# Stepwise edits to a minibinder against a Myxococcota nucleoside triphosphatase

The target was a nucleoside triphosphatase from Myxococcota.

Target sequence: MVYFVSSNEDKLEDMIHAWKDGPTPLRVLRLDVPEVLSSDLDVVVREKALAAYRLALVPLFVEHGGLFIEHLNGFPGPLVKPFWERLQDRICSLIPPGMSRAARVVQKVCYCDGRTLRIYTGSVLGEIACERRGDEGIHWEPMFIPAGHARTLGQMHREERLRCSARTEALRAFRSDIDL

Starting binder sequence: MEYKTYELGQRLIIATEDGNVYGIWLDPDDPVDVDELLEDPDFIVLFKFESFEAAIELAKKKLKELQ

Predicted structure:
């Protein structure tokens, strides 16, 4: 028995859809969990799992992601939420014409049962679009073009978006290791 | 090290003589050896709770909520 801990409704919807193809239903705890401020995604997701466990005392997992923009020397990384909240579409304008638009999305899942802590990772290469495109996806996703595609995540229906998402890779590793 | 425990459903709350408190989930297929856990430096540092009484109260609350 393992619970997904999140208070982000958009994240919950994507997780529910990503989880539906597995053998067990997703169990959810809607909790506000403090998030540490760090450039190290392992630190952020680990501390989030520990904080969630101290609130719930049940086997659980959390997730946290980062957007690593080459032109910005990997910034914002795991600080992507405040980055997006303040900049919005201006993220597309941070890379001058003619410069690399390369970026990487990393998602991490951290499992905790009060004696074990394990981290699982997924990663997708791509580029920052020159402008926001599409109405799908969450937060910065309409500004990210995954490698091998010409469209942003915002221009993809949920099923297509999930097939090229870092979350899917991380979840596959997690479900295999914890036998879910 | 000396310790005391409180078991409630699948939760085991452990309080050590030096004042540290832990709460673990019991899996019948992976039995726990508390003496071995208390010798693991990662466990000792990472999995602390505020107090024995607080951990027990939380365990009771969660048993009602999640069952």
């Amino acid at each position: 028995m393992v619970y997904f801990v999140s208070s982000n409704e958009d994240k919950l919807e994507d997780m529910i859809h990503a989880w539906k193809d597995g053998p067990t239903p997703l169990r959810v705890l809607r909790l506000d969990v403090p998030e540490v401020l760090s450039s190290d995604l392992d630190v952020v997701v680990r501390e989030k799992a520990l904080a969630a466990y101290r609130l719930a005392l049940v086997p659980l997992f959390v997730e946290h992601g980062g957007l690593f923009i080459e032109h910005l020397n990997g910034f914002p990384g795991p600080l992507v939420k405040p980055f997006w909240e303040r900049l919005q579409d201006r993220i597309c304008s941070l890379i001058p014409p003619g410069m690399s638009r390369a970026a990487r999305v990393v998602q991490k899942v951290c499992y905790c049962d009060g004696r074990t802590l394990r981290i699982y990772t997924g990663s997708v290469l791509g580029e920052i679009a020159c402008e926001r495109r599409g109405d799908e996806g969450i937060h910065w996703e309409p500004m990210f073009i995954p490698a091998g595609h010409a469209r942003t995540l915002g221009q993809m229906h949920r099923e297509e978006r999930l097939r090229c998402s870092a979350r899917t890779e991380a979840l596959r590793a997690f479900r295999s290791d914890i036998d879910l | 090290m000396e310790y005391k425990t409180y078991e409630l459903g699948q939760r085991l709350i452990i309080a050590t003589e030096d004042g540290n408190v832990y709460g673990i989930w019991l899996d019948p297929d992976d039995p726990v050896d508390v003496d071995e856990l208390l010798e693991d430096p990662d466990f000792i540092v990472l999995f602390k709770f505020e107090s024995f009484e607080a951990a027990i109260e939380l365990a009771k609350k969660k048993l009602k909520e999640l069952q």

All structures, and every verdict on whether an edit strengthened, weakened or maintained binding, came from computation rather than measurement.

## Step 1: W25F

Binder W25, on strand 3, lay against target V58 and P59 and shared a main-chain hydrogen bond with target D113. Replacing it with phenylalanine was predicted to destabilize the complex, and the starting design remained the parent sequence. F25 kept the same contacts, so the loss may reflect the smaller ring covering less of this nonpolar patch.

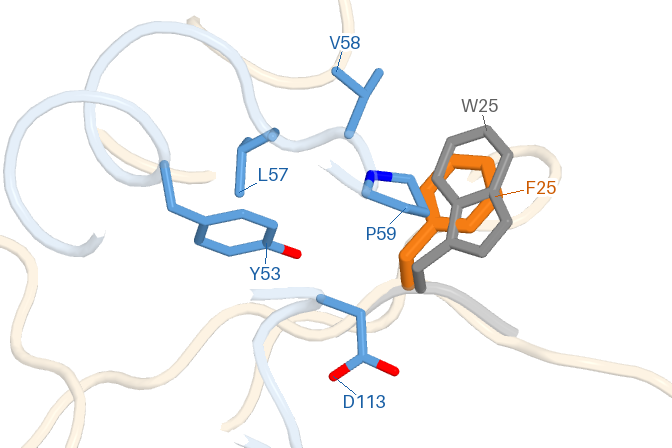
W25F, with the old side chain in gray, the new one in orange, and target Y53, L57, V58, P59 and D113 in blue. Only one of the repeated predictions is pictured each time, with dashes for its possible hydrogen bonds; the discussion ignores those that don't recur across predictions.

## Step 2: I13E

Glutamate replaced binder I13, a strand 2 residue that only grazed target L57. The modelled interaction became much weaker, and the edit was dropped. The variant could not be placed reliably on the target. A charge beside a leucine would be costly to shield from water, and it may also have disturbed the binder's own packing.

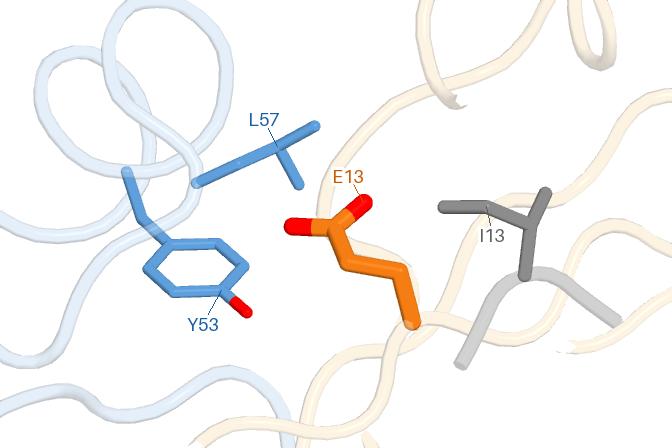
I13E, overlaid on the earlier design's pose, with target Y53 and L57.

## Step 3: D30E + F47L

Binder D30, in a loop, held target R115 through a salt bridge and a backbone hydrogen bond, while binder F47, on strand 4, contacted target L50, C112, G114, R115 and T116. The paired edits were expected to enhance affinity, and both entered the parent sequence.

The binder shifted on the target, leaving E30 without a lasting partner and L47 against target R54. Binder R11 gained a hydrogen bond to the backbone of target A56, and binder I13 and I44 settled against target L57 and G114, respectively. Binder K48 lost its bond to target R54, and binder F49 left target Y53 and R54. The new arrangement may have fitted better overall, but this step alone could not apportion the benefit between the edits.

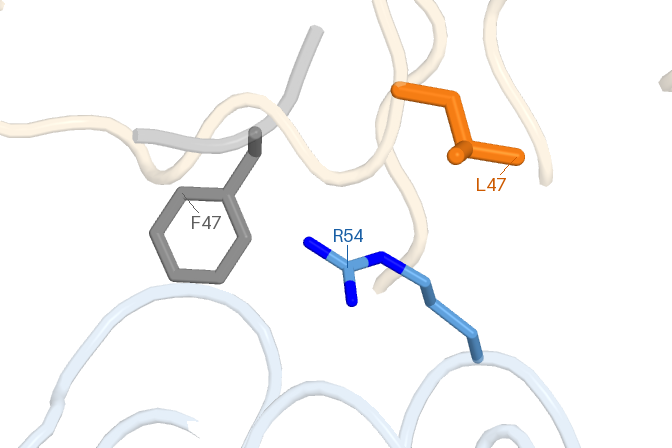
F47L beside target R54, with the old binder superimposed on the new pose.

## Step 4: R11K + L37M

On binder strand 2, R11 rested on target L57 and hydrogen-bonded to the backbone of A56 and L57. Binder L37, in helix 1, just brushed target R115. The double variant was inferior by the score and was not kept. K11 retained the packing and the bond to target A56 but lost the bond to L57, while M37 made fuller contact with target R115. Lysine bridges neighboring carbonyls less readily than arginine, although the cost could equally have come from the methionine.

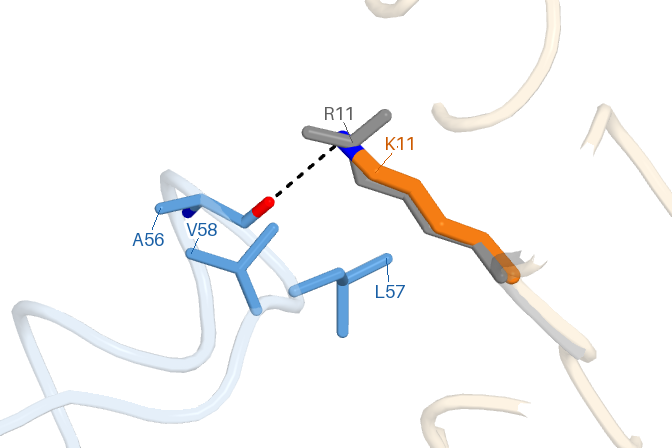
R11K with target A56, L57 and V58.

## Step 5: I24S + L47Q

Polar residues replaced binder I24, which lay against target R115 from strand 3, and binder L47, which lay against target R54. Together the edits were expected to reduce affinity, so the parent sequence stood.

S24 formed a hydrogen bond to target R115, but Q47 found no persistent contact, and binder G23 lost its backbone bond to target Y53. Binder I44 gained contacts with target L50 and G114, as did binder L46 with target R54. These additions apparently failed to repay what was lost, though neither edit was tested alone.

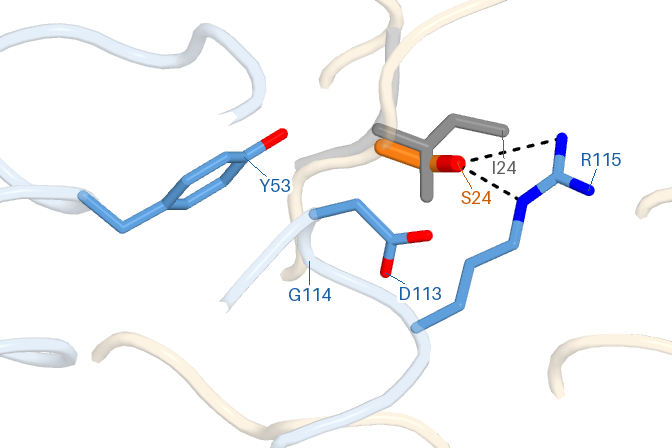
I24S with target Y53, D113, G114 and R115.

## Step 6: L58F

Binder L58, in helix 2, had touched target L55 and L57 in the starting design but no longer met the target consistently. Phenylalanine here was predicted to stabilize the complex and was carried forward. F58 had no regular target partner either, so the contacts did not explain the gain. The larger ring may have improved packing within the binder.

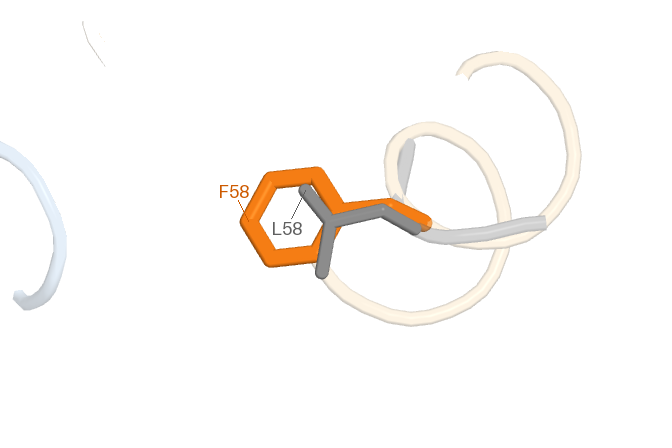
L58F, with no target residue near enough to be drawn.

## Step 7: L46E

Binder L46, on strand 4, leaned on target Y53 and made a backbone hydrogen bond to target R54. The glutamate variant was far inferior by the score and was discarded. No dependable binding geometry emerged. A carboxylate probably could not replace leucine against the tyrosine ring, even with a positively charged arginine nearby.

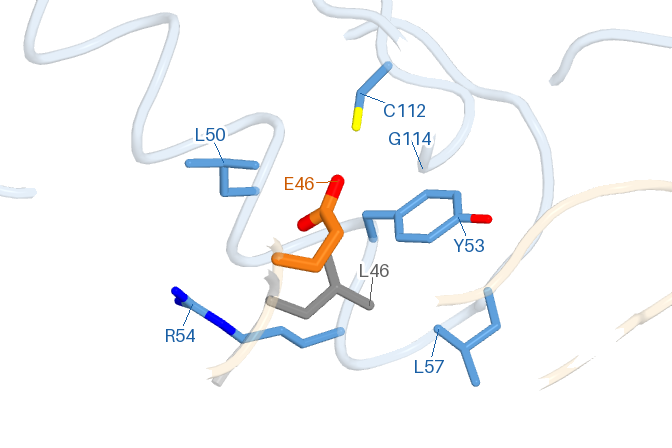
L46E with target L50, Y53, R54, L57, C112 and G114.

## Step 8: W25V

Binder W25, still covering target V58 and P59, was changed to valine. The modelled interaction weakened, and tryptophan stayed. V25 reached the same target residues, as phenylalanine had in step 1. Both smaller hydrophobic side chains thus fell short, suggesting that this patch rewarded the broad surface of the indole ring.

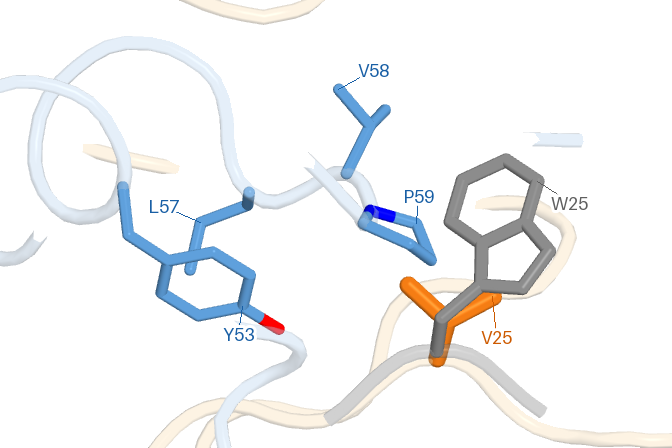
W25V with target Y53, L57, V58 and P59.

## Step 9: L47W

Tryptophan replaced binder L47, whose contact was with target R54. The variant was superior by the score and became the parent sequence. W47 spanned target R54 and L57, and the neighboring binder L46 now also pressed against R54. A large aromatic ring can lie along an arginine side chain while reaching a nearby leucine, which plausibly accounted for the gain.

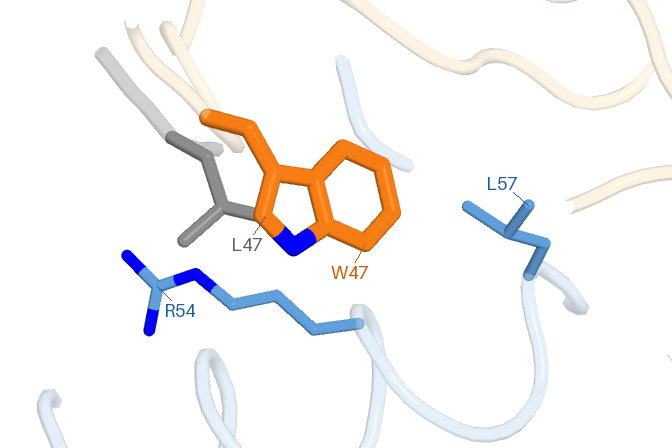
L47W with target R54 and L57.

## Step 10: D42Y

Binder D42, a loop residue in marginal contact with target R115, was changed to tyrosine. Predicted affinity was essentially unchanged, and the edit was not adopted. Y42 likewise only skimmed R115. The position was probably too peripheral for either charge or ring size to matter much.

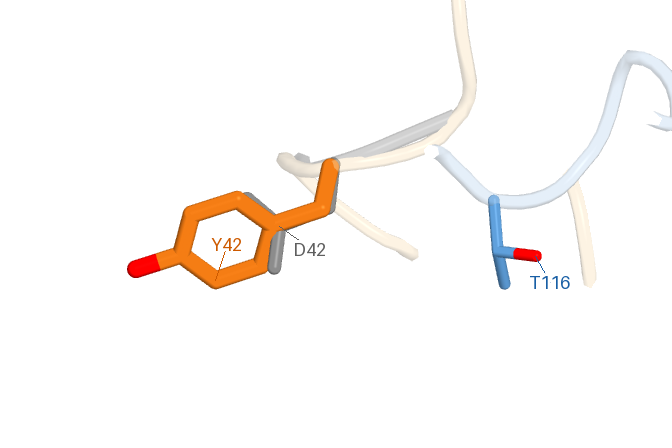
D42Y with target T116.

## Step 11: G23V

Binder G23, on strand 3, made a backbone hydrogen bond to target Y53. Valine left the predicted stability of the complex about the same, and the parent sequence kept glycine.

V23 preserved that bond and added contact with target L57. Binder I24 reached target G114, and binder W25 gained backbone hydrogen bonds with target D113 and R115. In exchange, binder I13 left target L57, while target R54 lost its packing with binder L46 and its bond from binder K62. The gains and losses appeared to cancel.

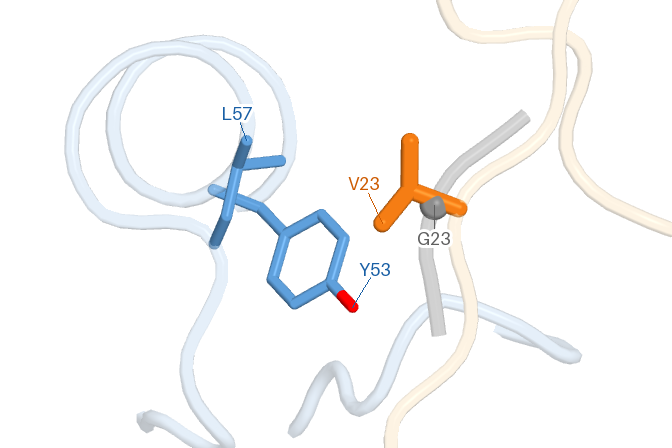
G23V with target Y53 and L57.

## Step 12: R11V + F43D

Binder R11 bonded to the backbone of target A56 and L57 and lay along L57, while binder F43, in a loop, rested against target R115. The pair of edits was predicted to destabilize the complex severely and was rejected. The modelling gave no trustworthy pose from which to read contacts. Shortening residue 11, exchanging the ring at 43 for a charge, or both could have been responsible.

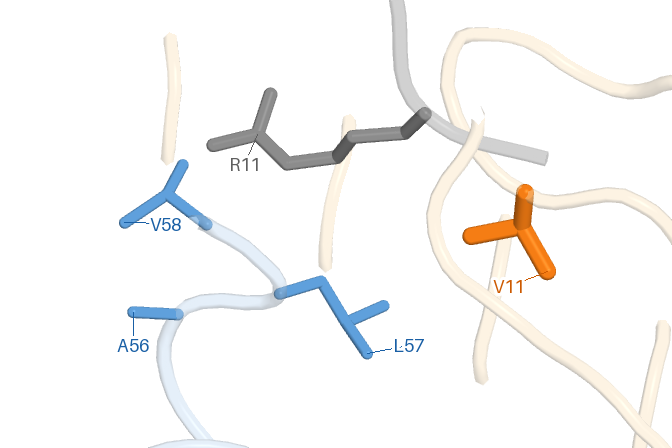
R11V, placed on the earlier design's pose, with target A56, L57 and V58.

## Step 13: R11M

Binder R11, with the same contacts to target A56 and L57, was next changed alone to methionine. The modelled interaction was about as strong as before, and arginine was retained.

M11 stayed against target L57 without the hydrogen bonds. Binder I24 and W25 gained the same contacts as in step 11, while binder I13 left target L57 and binder K62 lost its bond to target R54. The arginine's hydrogen bonds therefore seemed replaceable when a long side chain remained. This cast some suspicion on F43D in step 12, although valine's shorter reach was not ruled out.

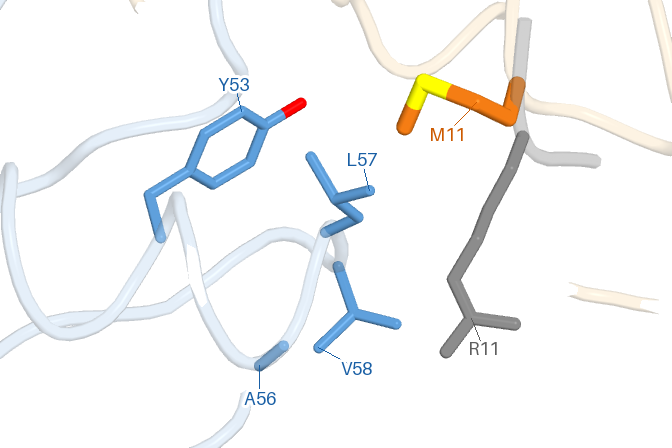
R11M with target Y53, A56, L57 and V58.

## Step 14: K62V

From helix 2, binder K62 hydrogen-bonded to the backbone of target R54 and L55 and contacted target L57. The valine variant was comparable by the score and was not carried forward. V62 kept only a glancing contact with L57. The lysine's bonds may have contributed little net energy, as is common where water competes for the same groups.

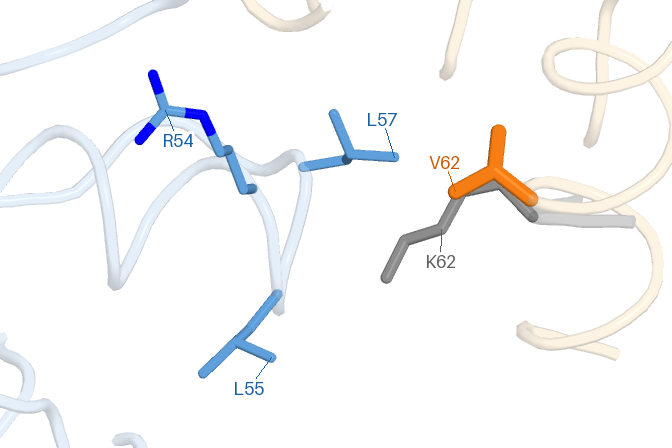
K62V with target R54, L55 and L57.

## Step 15: E30D

Binder E30, which lacked a stable target partner, was returned to the original aspartate. The reversal was expected to preserve affinity, and the parent sequence kept glutamate. D30 restored the salt bridge with target R115, evidently to little effect. This pointed to F47L as the likelier source of the gain in step 3, although the surrounding sequence had since changed.

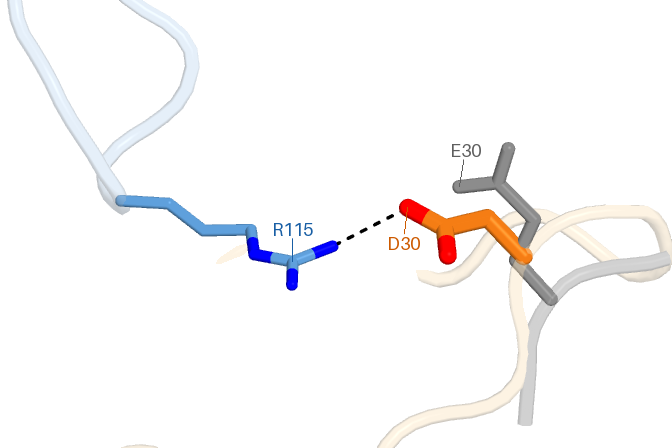
E30D with target R115.

## D30E + F47W + L58F and what the target favored

The best design combined the edits from steps 3, 6 and 9, and its predicted binding was far stronger than that of the starting design, with a confidently modelled interface.

Final binder sequence: MEYKTYELGQRLIIATEDGNVYGIWLDPDEPVDVDELLEDPDFIVLWKFESFEAAIEFAKKKLKELQ

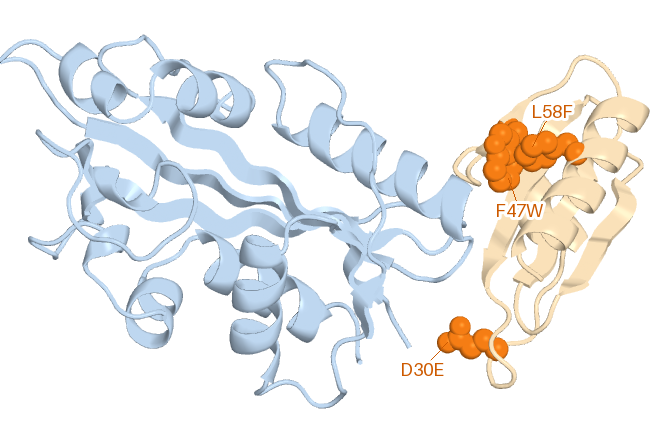
The final complex, with the target in pale blue, the binder in pale orange, and side chains that differ from the start as orange spheres.

The predictions favored broad nonpolar cover of target Y53, R54 and L57 to P59, supported by backbone hydrogen bonds from binder positions 23 and 46. On the binder, this meant tryptophan at 25 and 47, leucine at 46, isoleucine at 13, and a long side chain such as arginine or methionine at 11, with L66 also meeting target L57. Binder I24, F43 and I44 supplied hydrophobic contact with the target loop from G114 to T116. Phenylalanine was preferred at binder position 58 without direct contact, whereas positions 23, 30, 42 and 62 tolerated the alternatives tried.

The predictions disfavored smaller residues at binder position 25 and, most strongly, glutamate at 13 or 46. Polar replacements at 24, 43 and 47 also fared poorly, though only paired edits tested them. Near target R115, a new hydrogen bond or salt bridge was not enough to improve predicted binding.